# Minibinder variants against flagellar FliJ

The target was FliJ from Betaproteobacteria, a helical protein of the flagellar export machinery.

Target sequence: MNDTVVARPCWTVLTKKAEDKIALIQNELVQARSRLESLRTSEQRVQKMYDEYREGLIRGDAQSLGMRETMNQRQFMSQLLTLMQRIKTDIMYTENAIIGIKERLMLAERERIKMQTLADQNAQAVQREENKKDQRRMDALGVMQFNLKPQA

The binding site lay along its helices, where hydrophobic side chains were interspersed with polar and charged ones. The binder was a 70-residue minibinder that approached mainly through helices 2 and 3.

Starting sequence: SKEAEAIREQNKPDLEEIKAIGKELIESGKASPEKVEEMIDAVQTAIAGPDPEMAGEIIDVVFTLLGLMA

Structure prediction before any mutation:
């Protein structure tokens, strides 16, 4: 077995398996980056709402609003803060997940390179053996052609 | 005002949809009840609040966040 070409299907299967793993991890990364972008957009929208509402409260002085309206505004601002904090936490978790996915991708790429190197070494050994066979066949043909010269 | 009340009526079906999606996420184990409740509370407060047009923005953000959990 060691002196044979490790069957081409064997090396093909191992290479494809490594490539398939990388593709799955790459898809995870794309999905995580898309999630992060959606979260950042949502954070910006909530931040703008909070800032605009806060500026309106500062400018709109409690003297011009009833006590019930002032309490409703404070409750709304508190809910905006809660929502913003949730979004910021989810951003942090998604950023950490992306770091982990990138690490897994790097390890998978190293494994693919290892498999490709072993496949290349095997292909070179096969080519050298085929070259030896061809040289022996050419030597034998030269002897046979010499012996087959017309003896007329 | 009449405009504010009309907008609040338009936002109520969205609140009910958010509650339904939240329940499904809880039942499927994709979201904690605490997370969903925070979002529902934010939407309820926004709809009842002084600026019902801003409630539409909060509703959109909450739909986005729920979609990311699914």
């Amino acid at each position: 077995m060691n002196d044979t070409v490790v069957a081409r299907p064997c090396w093909t299967v191992l290479t494809k398996k490594a490539e398939d793993k990388i593709a799955l991890i790459q898809n995870e990364l794309v999905q995580a980056r898309s999630r992060l972008e959606s979260l950042r957009t949502s954070e910006q929208r909530v931040q703008k709402m909070y800032d605009e509402y806060r500026e309106g409260l500062i400018r709109g002085d409690a003297q011009s609003l009833g006590m019930r309206e002032t309490m409703n505004q404070r409750q709304f601002m508190s809910q905006l803060l809660t929502l913003m904090q949730r979004i910021k936490t989810d951003i942090m978790y998604t950023e950490n997940a992306i770091i982990g996915i990138k690490e897994r991708l790097m390890l998978a790429e190293r494994e693919r390179i290892k498999m490709q190197t072993l496949a290349d070494q095997n292909a070179q050994a096969v080519q050298r053996e085929e070259n030896k066979k061809d040289q022996r066949r050419m030597d034998a043909l030269g002897v046979m052609q010499f012996n087959l010269k017309p003896q007329a | 005002s009449k405009e504010a009340e009309a907008i609040r009526e338009q936002n109520k079906p969205d609140l009910e949809e958010i509650k339904a999606i939240g329940k499904e996420l809880i039942e499927s184990g994709k979201a904690s009840p605490e997370k969903v409740e925070e979002m529902i509370d934010a939407v309820q407060t926004a709809i009842a609040g002084p600026d019902p047009e801003m409630a539409g923005e909060i509703i959109d953000v909450v739909f986005t966040l729920l979609g990311l959990m699914a």

The site included the target's hydrophobic L39, M49, F76, L83 and I87, and its charged R35, R45, R86 and D90. Every structure and outcome here was computed, and none was measured. Each variant was made from the running best, initially the starting design, and compared with it. Mutated positions always belong to the binder.

## M to H at position 54

Changing M to H at position 54 was predicted to be deleterious. This helix 3 methionine had rested against the target's M49, Y53 and F76, and the variant could not be placed reliably. A rigid, polar imidazole probably suited that hydrophobic cluster less than flexible methionine did.

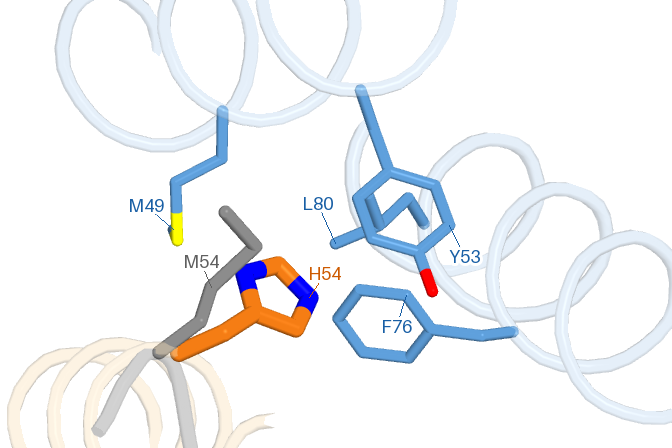
M to H at position 54, overlaid on the earlier pose, with the old side chain gray, the new one orange and target M49, Y53, F76 and L80 blue. The close-ups each come from a single predicted structure, whose polar contacts are dashed; the text counts only contacts that most of the models share.

## I to K at position 58

With I to K at position 58, predicted affinity decreased. Isoleucine had reached from helix 3 to the target's M49, F76 and L80. No dependable complex emerged with lysine, plausibly because burying a charge among nonpolar groups is costly.

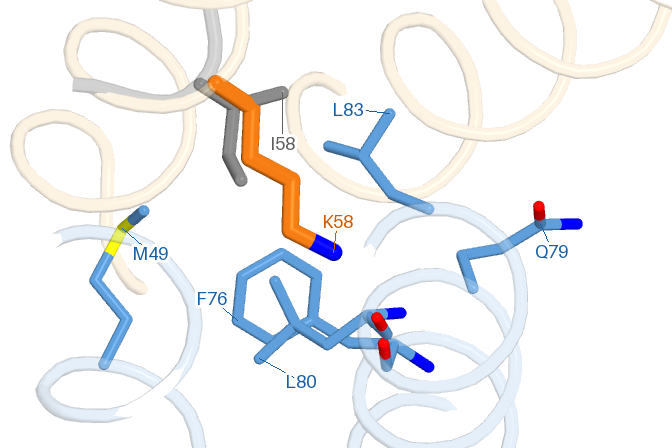
I to K at position 58, overlaid on the earlier pose, near target M49, F76 and L80.

## L to F at position 65

The variant with L to F at position 65 was predicted to bind more weakly. Leucine, on helix 3, had met the target's I87, whereas the variant's placement was uncertain. Both residues are hydrophobic, so the ring's size or shape was the likelier problem.

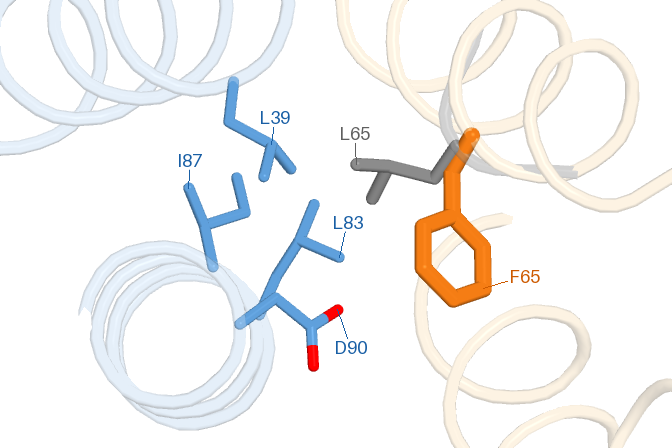
L to F at position 65, overlaid on the earlier pose, near target L39, L83 and I87.

## E to D at position 57

Mutating E to D at position 57 was predicted to be strongly deleterious. The helix 3 glutamate had formed a salt bridge with target R45 and lain against target M49. Aspartate gave no trustworthy binding geometry. It retains the charge but is one methylene shorter, perhaps too short for these contacts.

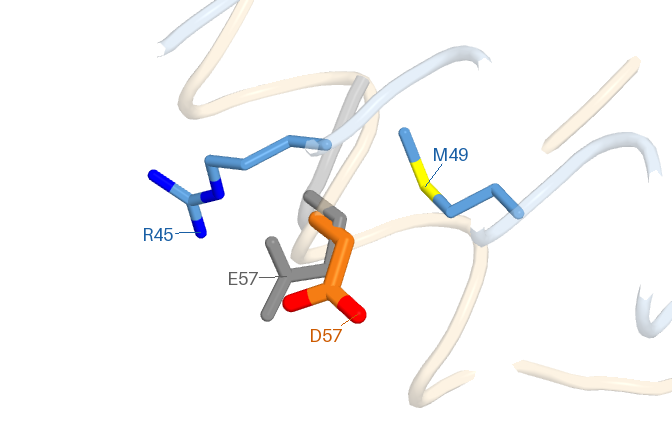
E to D at position 57, with target R45 and M49.

## A to Y at position 42, V to D at position 61, T to S at position 64

Together, A to Y at position 42, V to D at position 61 and T to S at position 64 sharply decreased predicted affinity. Binder V61 had contacted target R45 and V46, while binder A42 only grazed target Q79, and binder T64 target S38 and S42. The new complex was uncertain. A buried carboxylate or a crowded tyrosine could have been responsible, but neither was tested alone.

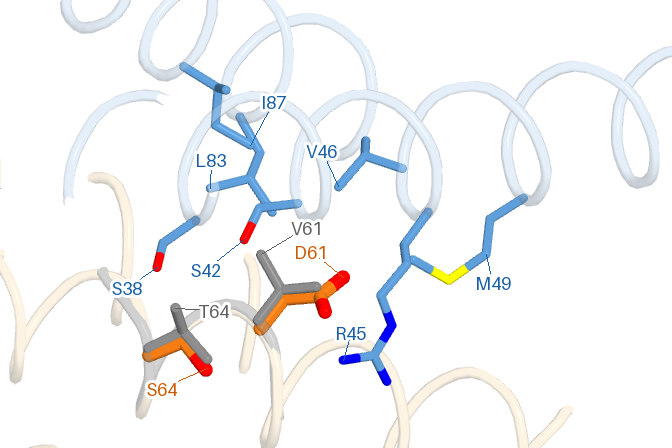
V to D at position 61 and T to S at position 64, overlaid on the earlier pose, near target S38, S42, R45 and V46.

## A to N at position 46

With A to N at position 46, the design was predicted to bind far worse. This helix 2 alanine had sat against target F76, and the variant found no convincing placement. Asparagine may have been too large or too polar beside the ring, and it also favors helices less.

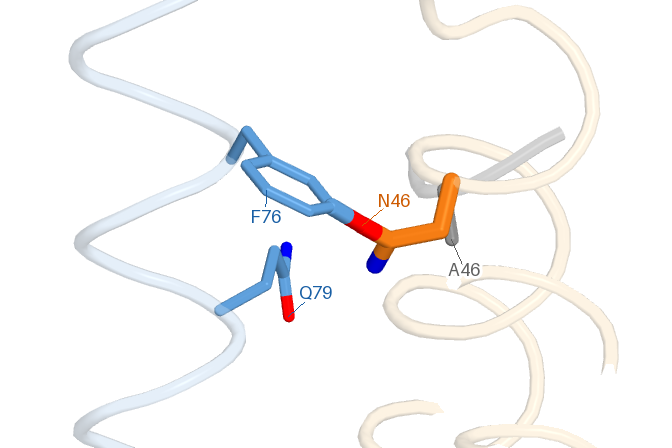
A to N at position 46, with target F76 and Q79.

## K to T at position 35, M to F at position 54, E to V at position 57

Combining K to T at position 35, M to F at position 54 and E to V at position 57 was predicted to be deleterious. Binder K35 and E57 had formed salt bridges with target D90 and R45, respectively, and binder M54 had met the cluster around target F76. The new contacts were unresolved. Neither threonine nor valine can form a salt bridge, although the phenylalanine may also have contributed.

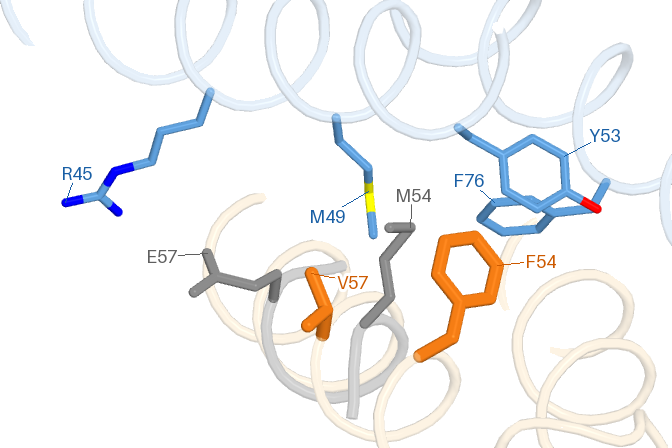
M to F at position 54 and E to V at position 57, with target R45, M49, Y53 and F76.

## E to D at position 53

Predicted affinity decreased with E to D at position 53. This helix 3 residue had made no lasting target contact, and the variant lacked a reliable pose, so contacts did not explain the result.

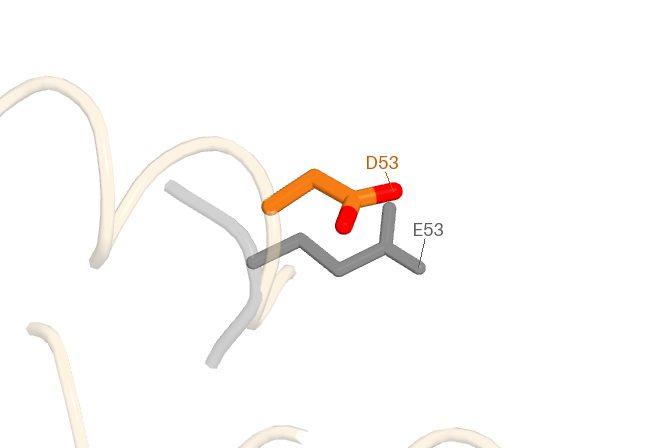
E to D at position 53, with no target residue near enough to draw.

## G to A at position 56

Mutating G to A at position 56 was predicted to be strongly beneficial, and this variant became the running best. Neither residue touched the target steadily. Alanine favors helices much more than glycine does, so it probably steadied helix 3. Elsewhere, binder T45 gained a hydrogen bond to target Q79 and lost contact with target Q75, while binder P50 left target Y53.

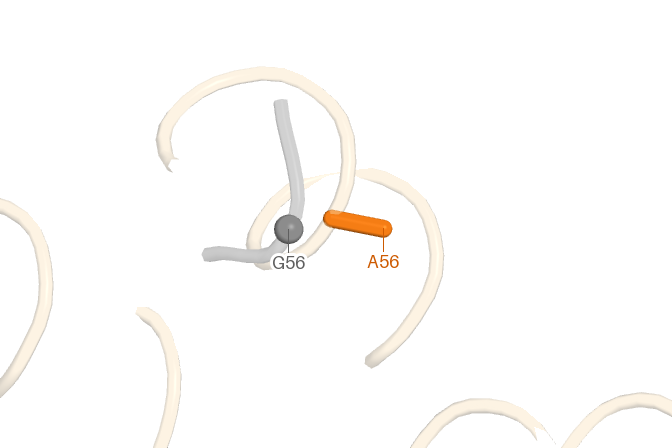
G to A at position 56, with no target residue near enough to draw.

## T to W at position 45

The variant with T to W at position 45 was predicted to bind worse. Threonine, on helix 2, had touched target F76 and hydrogen-bonded to target Q79. Tryptophan spread across the target's N72, Q75, F76 and Q79 without that bond, suggesting that broader contact did not replace a well-placed hydroxyl.

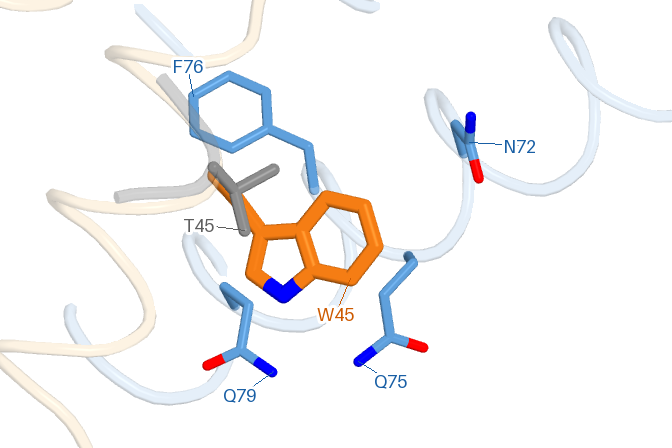
T to W at position 45, with target N72, Q75, F76 and Q79.

## K to N at position 35, I to W at position 58, D to Y at position 60

Predicted affinity decreased greatly with K to N at position 35, I to W at position 58 and D to Y at position 60. The lysine and aspartate had paired with target D90 and R45, and the isoleucine had contacted target M49 and L80. No credible arrangement emerged. Lost charge pairs, added bulk or both may have been the cause.

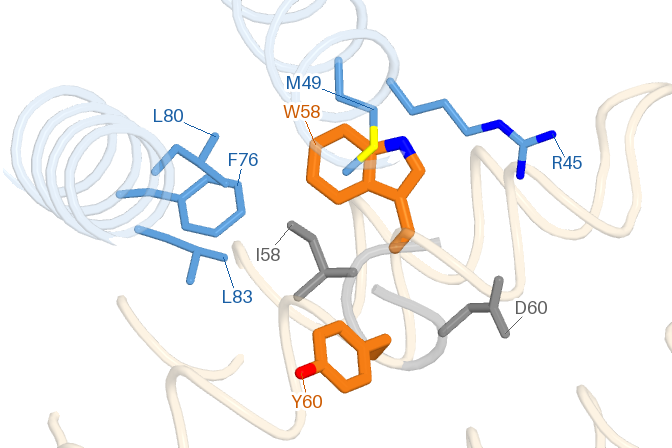
I to W at position 58 and D to Y at position 60, with target R45, M49, F76 and L80.

## E to K at position 34, K to N at position 35, L to Q at position 68

With E to K at position 34, K to N at position 35 and L to Q at position 68, the design was predicted to bind more weakly. Position 34 lost a glancing contact with target R86, and position 35 its salt bridge to target D90. Leucine had lain against the target's R35, S38 and L39, with a backbone hydrogen bond to R35, whereas glutamine only brushed the surface. Binder E38 also lost its salt bridge to target R86. New packing by binder A42, V61 and T64 apparently did not compensate.

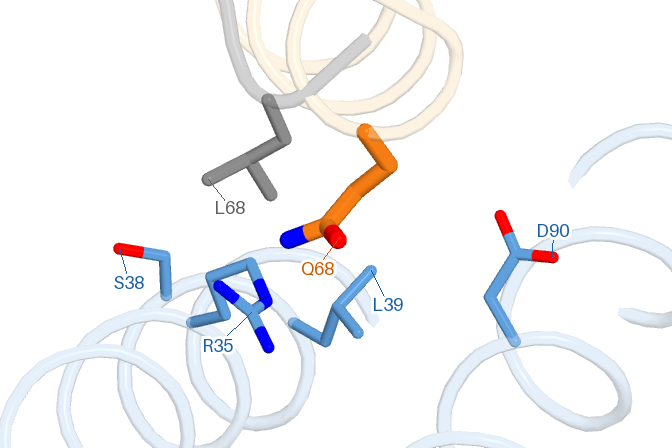
L to Q at position 68, with target R35, S38, L39 and D90.

## S to P at position 32, I to A at position 58, D to E at position 60

Together, S to P at position 32, I to A at position 58 and D to E at position 60 increased predicted affinity, and all were carried forward. Position 32 stayed clear of the target, though proline may have stiffened its loop. Position 58 exchanged target M49 and L80 for F76, and position 60 kept its salt bridge to target R45. On helix 2, A42 gained contact with target Q79, and T45 with target Q75 and, through a backbone hydrogen bond, N72. Binder V61 left target V46. The smaller alanine may have let the helices settle differently, but its effect was not isolated.

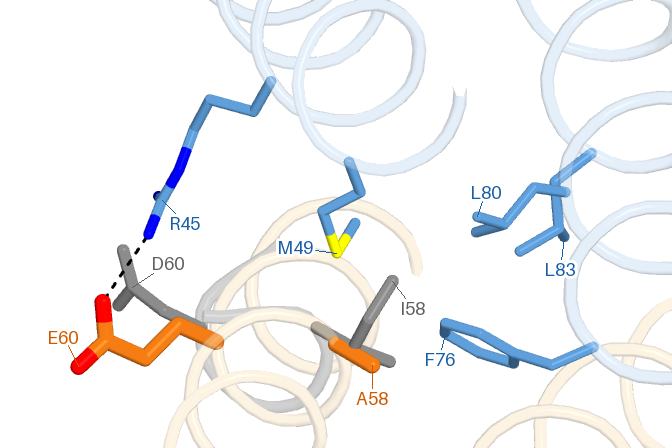
I to A at position 58 and D to E at position 60, with target R45, M49, F76 and L80.

## E to D at position 60

Reverting E to D at position 60 was predicted to be neutral, and the running best kept glutamate. Both acids formed a salt bridge with target R45, and aspartate also lay against it. The preceding gain therefore probably came from position 32, position 58 or both.

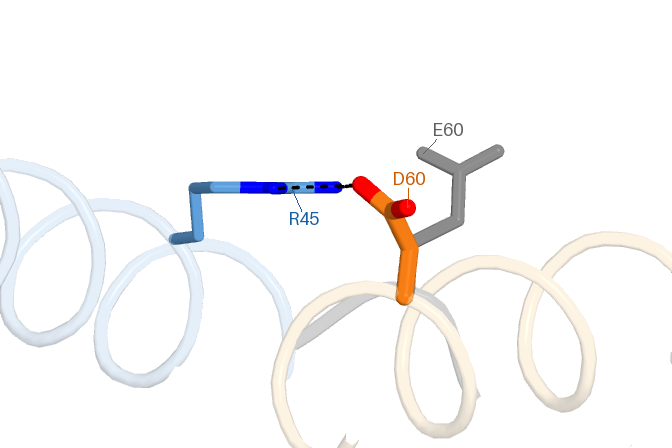
E to D at position 60, with target R45.

## K to L at position 35, A to L at position 46, E to D at position 60

The combination of K to L at position 35, A to L at position 46 and E to D at position 60 was predicted to bind far worse. Lysine had contacted target R86 and paired with target D90, and alanine had faced target F76. The variant could not be positioned with confidence. Since the mutation at position 60 was neutral alone, the leucines were the likelier cause, through a lost salt bridge or crowding.

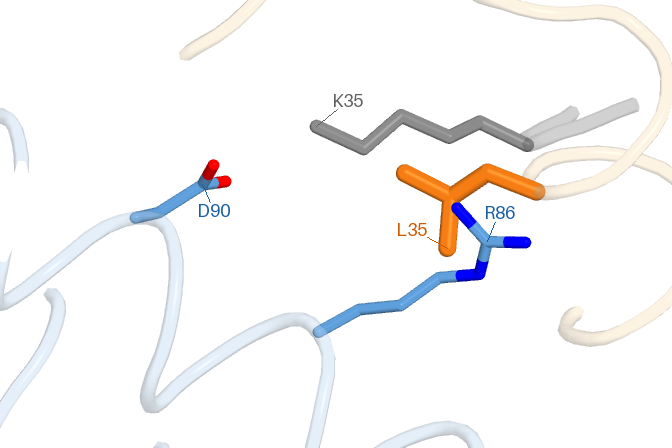
K to L at position 35, with target R86 and D90.

## L to V at position 65

Changing L to V at position 65 greatly decreased predicted affinity. Leucine had contacted target I87, and valine yielded no reliable complex. Shorter and branched near the backbone, valine may have reached less well and weakened helix 3. Alongside the phenylalanine result, this suggested a narrow tolerance for shape.

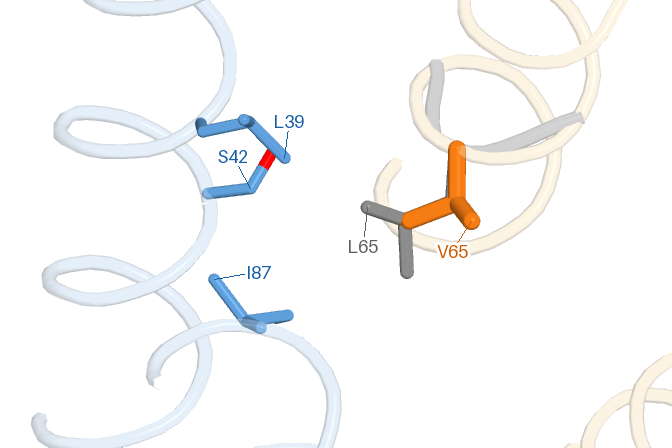
L to V at position 65, overlaid on the earlier pose, near target L39, S42 and I87.

## The final design and what FliJ wants from a binder

The overall best carried S to P at position 32, G to A at position 56, I to A at position 58 and D to E at position 60. It was predicted to bind far more tightly than the start, with a confidently modelled interface.

Final sequence: SKEAEAIREQNKPDLEEIKAIGKELIESGKAPPEKVEEMIDAVQTAIAGPDPEMAAEAIEVVFTLLGLMA

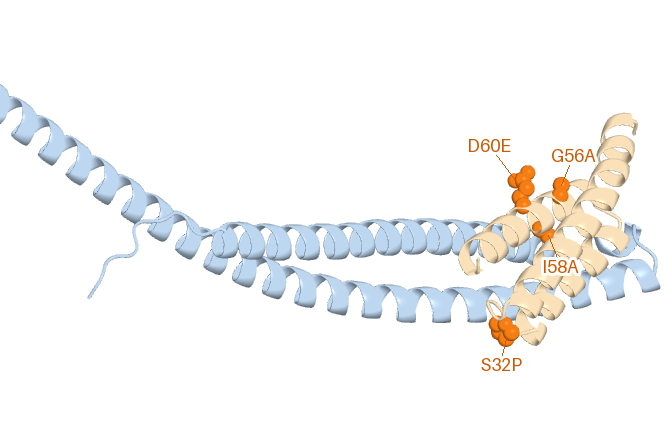
The final complex, with the target pale blue, the binder pale orange and side chains that differ from the start as orange spheres.

The predictions favored a compact nonpolar surface over target F76, made of binder A46, M54 and A58, with T45 hydrogen-bonding to target Q79. Farther along, they favored leucine at position 65 against target I87 and, less directly, at position 68 against target L39. Complementary charges flanked these contacts: binder K35 with target D90, binder E38 with target R86, and binder E57 and E60 with target R45. Position 57 preferred glutamate, whereas position 60 accepted either acid. Position 38 was never varied, and position 35 only in combinations.

Away from the interface, the predictions favored alanine over glycine at position 56 and glutamate over aspartate at position 53. They argued against polar or charged side chains at positions 46, 54 and 58, tryptophan at position 45, a larger or smaller hydrophobe at position 65, and combinations that removed salt bridges.